The target is a CC/Se motif family (seleno)protein from Sporomusaceae.

Target sequence: MLTFTEPARSLAREKKKPVYLEMAPIINECCFAMRESPAVRFGEPRDKSLYQLASIEGLSVYVPKELPDIPLKINVRNILGWKTLFVEGWKLA

Starting nanobody, numbered sequentially along the chain: QVQLQESGGGLVQPGGSLRLSCAASGSISSLRTVGWYRQPPGKQREWVATIYSDGDTDYADSVKGRFAISRDNAKNTVYLQMNDLKPEDTAVYYCNADSSSDNSWGQGTQVTVSS

In silico complex, binder last:
Amino acid sequence: MLTFTEPARSLAREKKKPVYLEMAPIINECCFAMRESPAVRFGEPRDKSLYQLASIEGLSVYVPKELPDIPLKINVRNILGWKTLFVEGWKLA
Amino acid sequence: QVQLQESGGGLVQPGGSLRLSCAASGSISSLRTVGWYRQPPGKQREWVATIYSDGDTDYADSVKGRFAISRDNAKNTVYLQMNDLKPEDTAVYYCNADSSSDNSWGQGTQVTVSS
Repeated sequence: MLTFTEPARSLAREKKKPVYLEMAPIINECCFAMRESPAVRFGEPRDKSLYQLASIEGLSVYVPKELPDIPLKINVRNILGWKTLFVEGWKLA
Repeated sequence: QVQLQESGGGLVQPGGSLRLSCAASGSISSLRTVGWYRQPPGKQREWVATIYSDGDTDYADSVKGRFAISRDNAKNTVYLQMNDLKPEDTAVYYCNADSSSDNSWGQGTQVTVSS
């Protein structure tokens, strides 16, 4: 289930664009595959066929079809004076 | 539980106008947003416009300046005024209502822009 913290929701609303989660590449090492957490982007994804468009907490969100069904939360962090959205709850399986 | 019914779609020539309606049954006082989305033929559904409970609005870049979303709370209805229509606007248009406890979609209305 995908949710937003209130500061993240407020920031996303201010952008006046949909949100999409860009999946990281799969990294294959020896005997297993791994993925880093998705990036949070604003706008429409280039290849919409990889996504399902959802309305989440009043925001338009392009959710990747391959996003695992685990508890995920979008939060805000401050990097060098810039507020940036990021995904919490990502666990490597 | 809010049920939504879109109306106002049809066939229109390029440069023409249409107004879509999204009528809600049940109470809309708890809604956070109402949004318009569209699915062009053979393509994925895409966002068009959103109106928030405070009256603020957002638009996709492709429709800015041509489309206007509005709300009539007394009639429990949200409108999408579409002006200067282009063949690229051809799609099934859906409305979506979101609240803290509910997320509802309409059944869609066809808009076709063709000479």

Every structure and binding outcome here comes from computation, and none has been measured.

Trial 1 makes two substitutions in the nanobody's CDR2, Tyr52Trp and Asp58Gln, and predicted affinity is much lower. In the starting design, Tyr52 rests against the target's Arg13, while Asp58 forms a salt bridge with the target's Lys16. Tryptophan needs more room, and neutral glutamine gives up the charge pairing. Either could matter, but the variant has no reliable modelled position on the target to inspect. The starting design remains the template for the next substitutions.

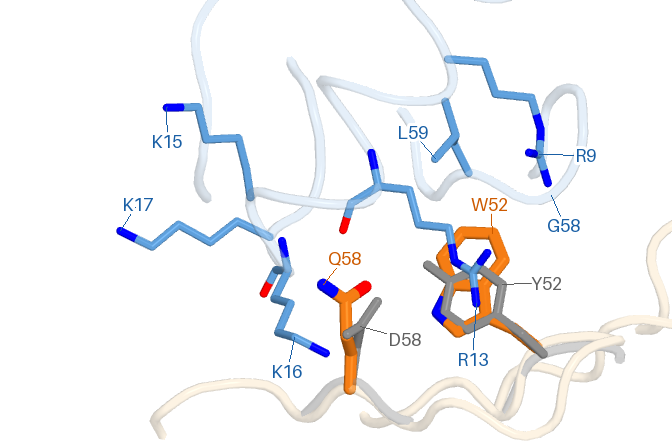
Tyr52Trp and Asp58Gln overlaid on the starting pose near target Arg13 and Lys16, with old side chains gray, new ones orange and target residues blue. Dashes in these pictures mark polar contacts in a single prediction; the text goes by what most predictions agree on, which may be fewer bonds.

Trial 2 combines Arg32Tyr in CDR1 with Asp98Leu and Ser100Pro in CDR3. Predicted affinity falls sharply, and the binding arrangement becomes uncertain. The template's Arg32 touches target Glu57, though it also lies near the like-charged Arg9. Asp98 hydrogen bonds to the backbone of target Gly58, which a leucine side chain cannot do. Ser100 has no consistent partner, but proline could constrain the loop. All three substitutions are dropped.

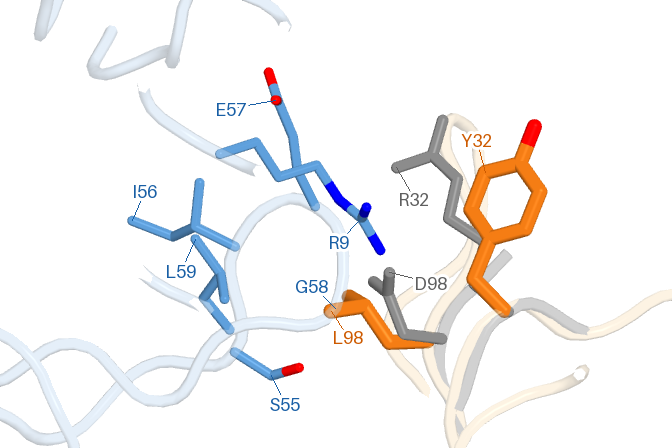
Arg32Tyr and Asp98Leu overlaid on the starting pose beside target Arg9, Glu57 and Gly58.

In trial 3, Asp54Leu and Asp98Ser also give a much lower predicted affinity. Leucine removes the salt bridge between the binder's Asp54 and target Arg13, and serine may be too short to keep Asp98's bond to the target backbone. With no dependable model of the complex, these remain possibilities. The template stays as it is.

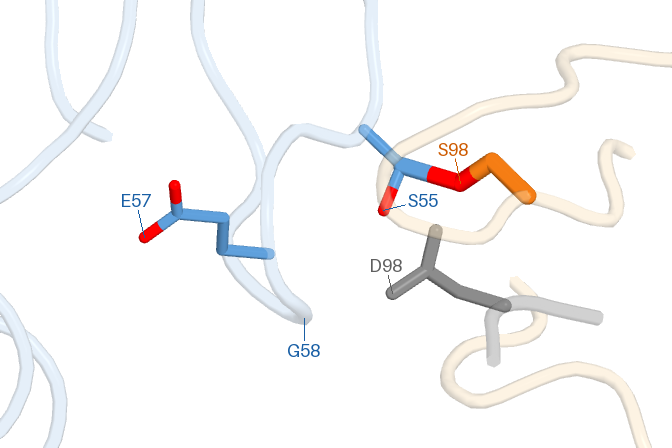
Asp98Ser near target Ser55, Glu57 and Gly58.

Trial 4 brings together Thr33Gly, Asp58Tyr and Asn103Ser, and predicted affinity is higher. Tyr58 trades the salt bridge to target Lys16 for contact with both Lys16 and Arg13, whose long side chains offer a good surface for an aromatic ring. Gly33 only grazes target Gly58, where threonine sat snugly, and Ser103 loses asparagine's hydrogen bond to the backbone of target Ser55.

Other contacts shift too. The binder's Arg32 gains salt bridges to target Glu6 and Glu57, and its Trp47 gains a hydrogen bond to target Ser60, while its Asn96 and Asp98 lose their bonds to target Ser55 and Gly58. The benefit may come from this resettling as much as from any one side chain. This variant becomes the template.

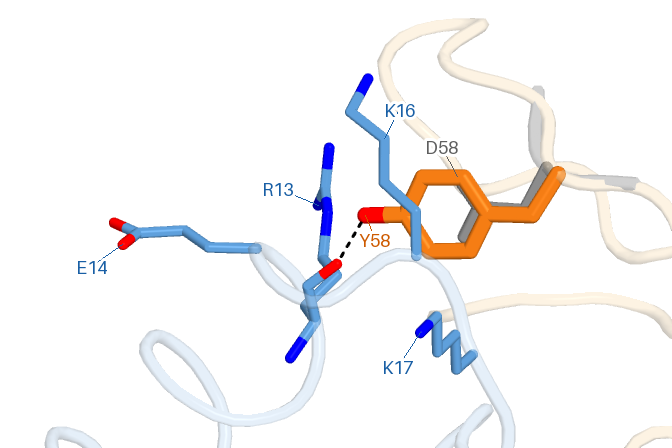
Asp58Tyr beside target Arg13 and Lys16.

With Thr50Pro and Tyr58Glu in trial 5, predicted affinity drops steeply and no convincing complex emerges. The binder's Thr50 only brushes target Gly58 and Ser60, but proline could distort the strand leading into CDR2. Glutamate might pair with target Lys16, yet it removes the ring lying against that residue and Arg13. Neither is kept.

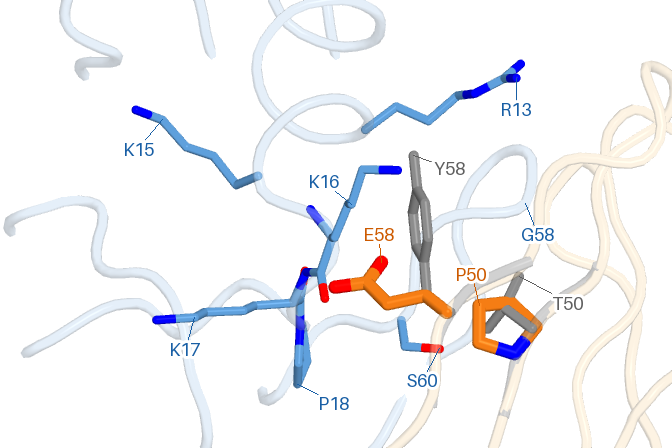
Thr50Pro and Tyr58Glu overlaid on the template pose near target Arg13, Lys16, Gly58 and Ser60.

Trial 6 pairs Tyr52Asp with Asp102Tyr, for a much lower predicted affinity. Aspartate looks like a natural partner for target Arg13, but it offers far less surface than Tyr52 and adds an acid next to the binder's Asp54 and Asp56. In CDR3, the replaced Asp102 hydrogen bonds to target Gln52. The variant's placement is too uncertain to show new contacts, and the template is unchanged.

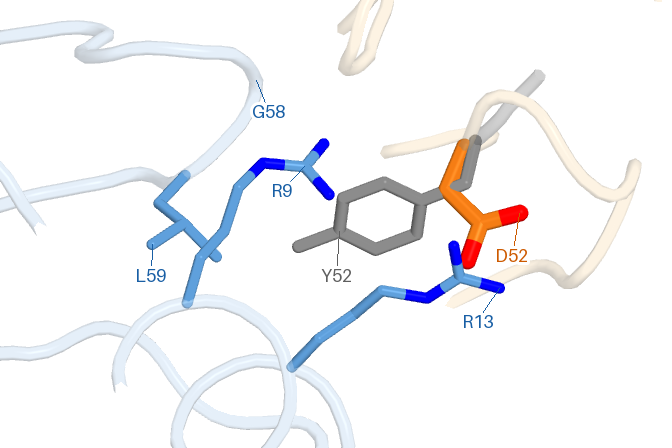
Tyr52Asp overlaid on the template pose near target Arg9 and Arg13.

Trial 7 tries Asp102Tyr again, now with Tyr58Asn. Predicted affinity is lower. Tyr102 exchanges the hydrogen bond to target Gln52 for contact with Gln52, Ala54, Ile56 and Val63, a largely nonpolar patch. Asn58 still touches target Lys16 and bonds to its backbone, but no longer reaches Arg13. The binder's Ser99 also loses a hydrogen bond to the backbone of target Ser55. These losses may outweigh what the new ring adds, and the pair is set aside.

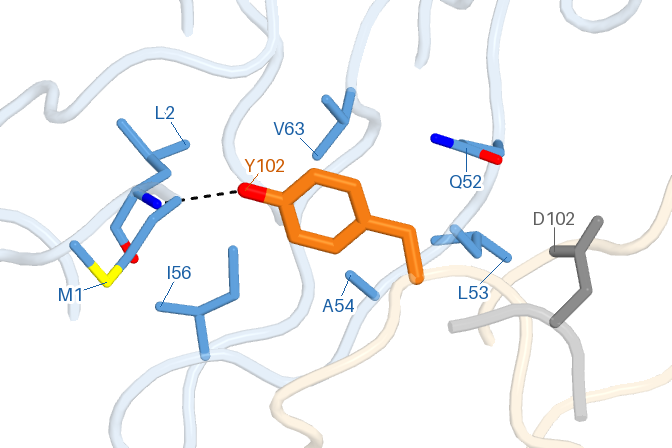
Asp102Tyr near target Gln52, Ala54, Ile56 and Val63, with the old binder overlaid on the new pose.

Tyr52Asp, Ser99Thr and Asp102Phe make up trial 8, where predicted affinity is far lower and the nanobody finds no clear placement. As in trial 6, the ring against target Arg13 is gone, as is the acid that bonds to target Gln52. The template's Ser99 holds the backbone of target Ser55 through both its main chain and its side chain, an arrangement that branched threonine might crowd. None of these is carried forward.

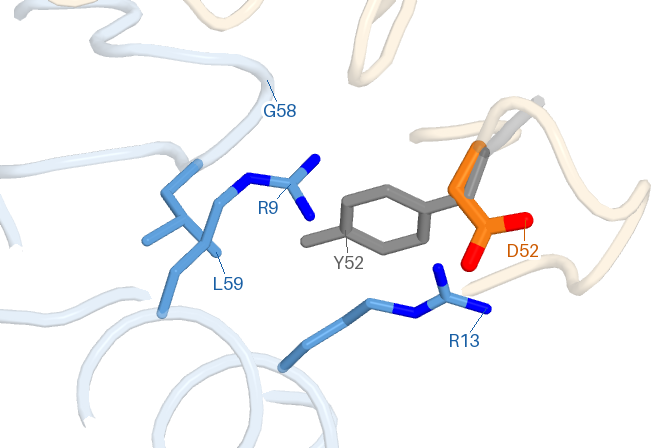
Tyr52Asp overlaid on the template pose beside target Arg9, Arg13 and Gly58.

Predicted affinity is also much lower in trial 9, with Arg32Tyr and Asp102Gly. The template's Arg32 forms salt bridges with target Glu6 and Glu57, which uncharged tyrosine cannot replace. Glycine removes the side chain that bonds to target Gln52 and may loosen CDR3. No trustworthy complex is available to separate these effects, and the template stands.

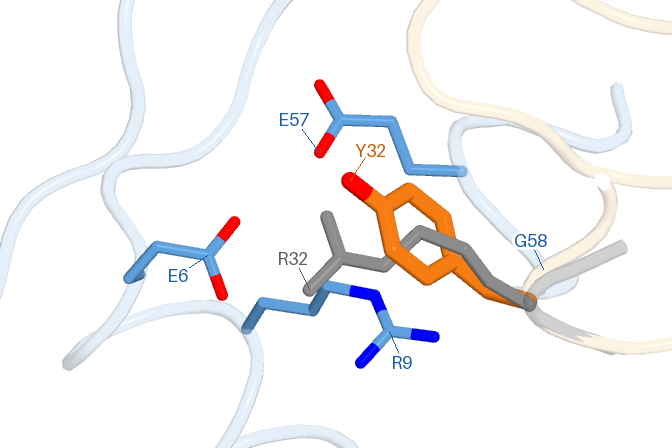
Arg32Tyr overlaid on the template pose among target Glu6, Arg9 and Glu57.

Trial 10 combines Arg32Tyr with Tyr52Phe. Predicted affinity is lower, and the nanobody docks differently. Tyr32 now touches target Phe86 and Glu88, while Phe52 leaves target Arg13 for Pro71, Leu72, Lys73 and Glu88. Losing Arg32's salt bridges, Tyr52's hydroxyl or both may weaken the preference for the original site. The variant is not kept.

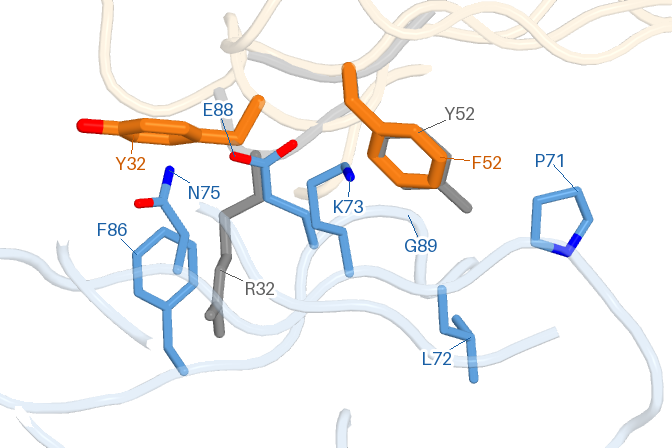
Arg32Tyr and Tyr52Phe near target Pro71, Leu72, Lys73, Phe86 and Glu88, with the old binder overlaid on the new pose.

In trial 11, Ser100Arg and Asp102Tyr give a higher predicted affinity. Where Ser100 has no regular contact, arginine reaches target Glu57 and forms a salt bridge. Tyr102 gives up the bond to target Gln52 and lies against Ala54 and Val63, nonpolar side chains that suit its ring. The binder's Tyr37 also gains contact with target Ser55, and its Ala97 forms a backbone hydrogen bond with target Gly58.

Since Tyr102 also appears in trials 6 and 7, its companions evidently matter, and the gain here belongs to the pair. Both substitutions enter the template.

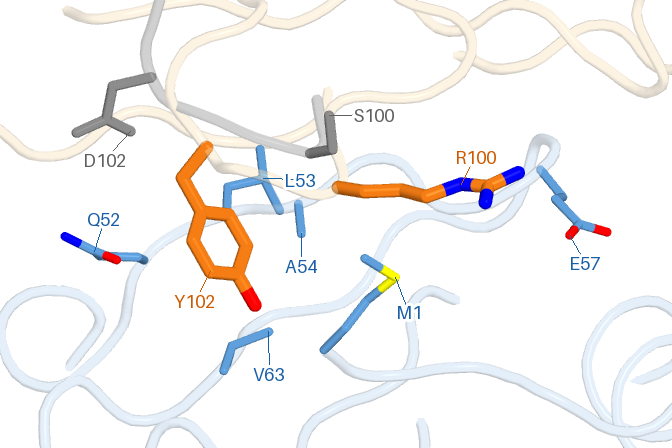
Ser100Arg and Asp102Tyr beside target Ala54, Glu57 and Val63.

Trial 12 introduces Gly33Thr, Asp98Leu and Tyr102Asp. Predicted affinity is much lower, with no well-defined complex. The two reversions restore bulk beside target Gly58 and remove the ring from target Ala54 and Val63, though both residues are tolerated in the starting design. Leucine should relieve the repulsion between the binder's Asp98 and target Glu57, but any such benefit is not apparent. The template is retained.

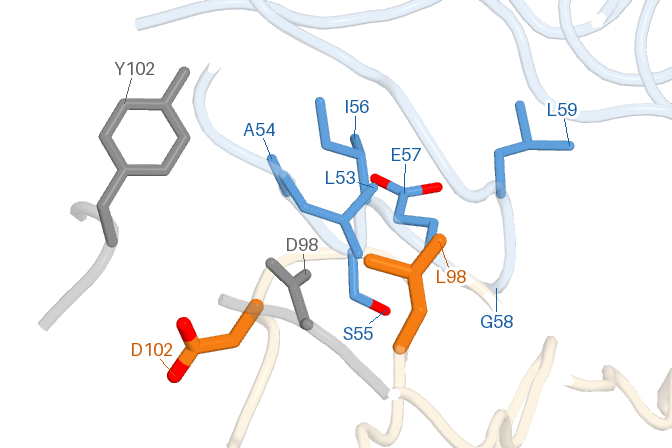
Asp98Leu and Tyr102Asp overlaid on the template pose near target Ala54, Ser55 and Glu57.

For Thr50Ser, Tyr58Glu and Ser99Tyr in trial 13, predicted affinity falls a long way. Ser50 keeps only a faint contact with target Ser60. Glu58 touches target Lys16, as tyrosine does, but forms no salt bridge. Tyr99 has no stable contact, so Ser99's hydrogen bonds to target Ser55 disappear, and the backbone bond from the binder's Ala97 to target Gly58 goes too. A bulky ring may pull CDR3 away from the target's strand, although that effect is not isolated. All three are discarded.

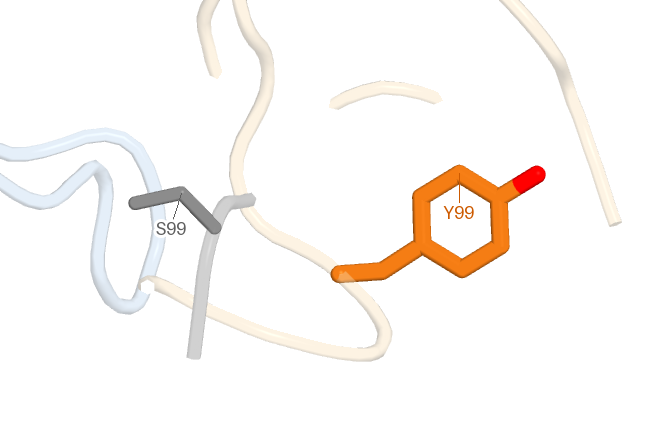
Ser99Tyr, with the old binder overlaid on the new pose and no target residue close enough to be drawn.

Trial 14 tests Tyr58Asp, Asp98Ile and Tyr102Asp, and predicted affinity is far lower. The rings against target Lys16 and against target Ala54 and Val63 both revert to aspartate, while a branched, nonpolar side chain replaces the acid near target Glu57. The docking is too doubtful to say which matters most. The template does not change.

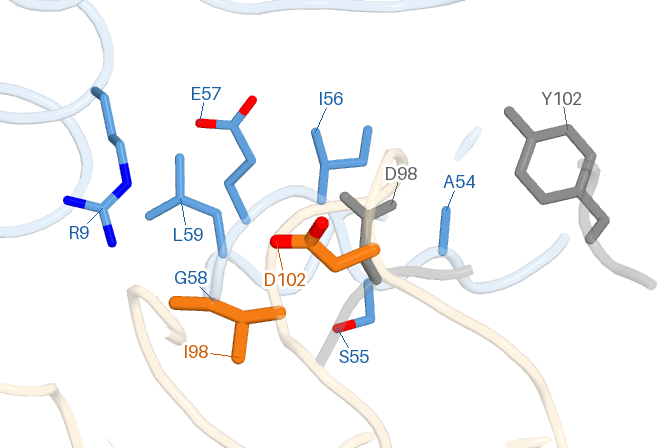
Asp98Ile and Tyr102Asp overlaid on the template pose near target Ala54, Ile56 and Glu57.

Tyr58Lys, Asp98Arg and Ser99Gln lower predicted affinity greatly in trial 15, again without a credible complex. Arg98 could in principle pair with target Glu57, but the binder's Arg32 and Arg100 already do. Lysine puts a positive charge beside target Lys16, and glutamine is probably too long to mimic Ser99's bond to the backbone of target Ser55. These substitutions are left behind.

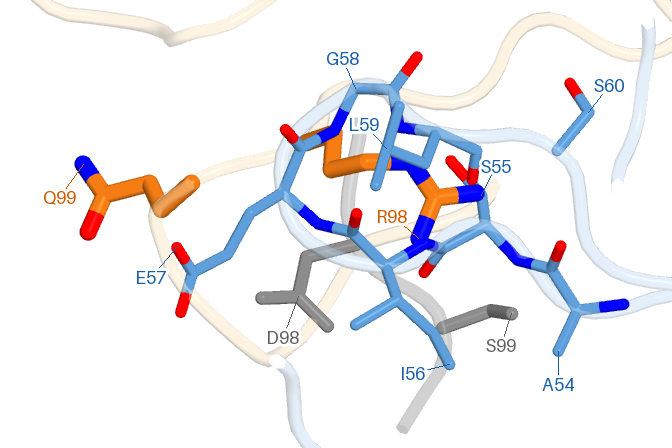
Asp98Arg and Ser99Gln overlaid on the template pose beside target Ser55, Glu57 and Gly58.

Trial 16 makes Gly33Asp, Tyr52Phe and Asp54Gly. Predicted affinity is much lower and the pose is unresolved. Aspartate adds bulk and charge where the binder approaches target Gly58, next to the acidic Glu57. The other two substitutions remove a hydroxyl and a salt-bridging acid from around target Arg13, plausibly weakening the hold on it. The template stays.

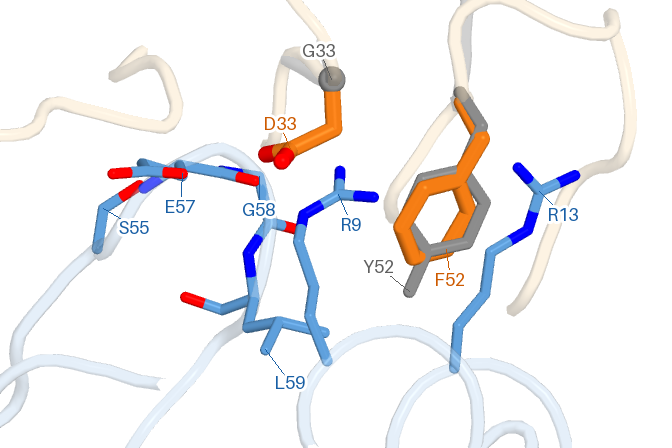
Gly33Asp and Tyr52Phe overlaid on the template pose near target Arg13, Glu57 and Gly58.

The best design is the one from trial 11, carrying Thr33Gly, Asp58Tyr, Ser100Arg, Asp102Tyr and Asn103Ser. Its predicted affinity is much higher than that of the starting nanobody, and its interface is modelled with confidence.

Final sequence: QVQLQESGGGLVQPGGSLRLSCAASGSISSLRGVGWYRQPPGKQREWVATIYSDGDTYYADSVKGRFAISRDNAKNTVYLQMNDLKPEDTAVYYCNADSRSYSSWGQGTQVTVSS

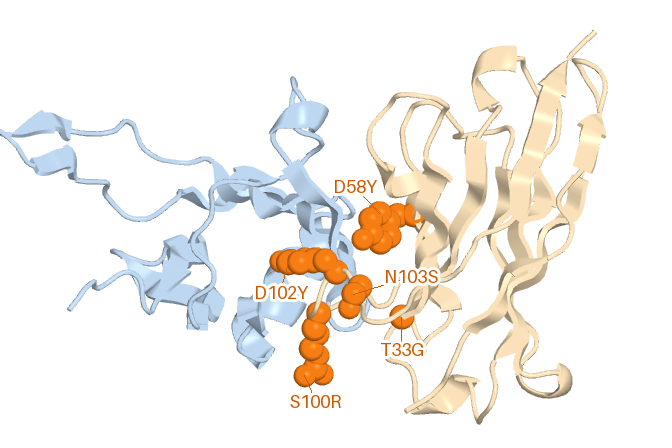
The final complex, with the target pale blue, the binder pale orange and the side chains that differ from the start shown as orange spheres.

The predictions favor a binder that meets the target's basic Arg13 and Lys16 with both rings and acids: Tyr52, Asp54 and Asp56 around Arg13, and Tyr58 against Lys16. The target's acids call for arginine, at binder position 32 for Glu6 and Glu57 and at position 100 for Glu57. In CDR3, Ala97 and a small, polar Ser99 hydrogen bond to the target between Ser55 and Gly58, and Tyr102 covers target Ala54 and Val63. The unaltered framework contributes as well, with Tyr37 and Trp47 bonding to target Ser60 and Glu46 pairing with target Lys48.

The predictions disfavor variants that replace the binder's Arg32, Tyr52 or Asp54, or that enlarge Ser99. Every variant replacing Asp98 also fares poorly, despite that residue's closeness to target Glu57, and the final contacts do not explain why. Because each trial changes several residues, these preferences are best read as patterns across combinations, with no single substitution shown to decide an outcome.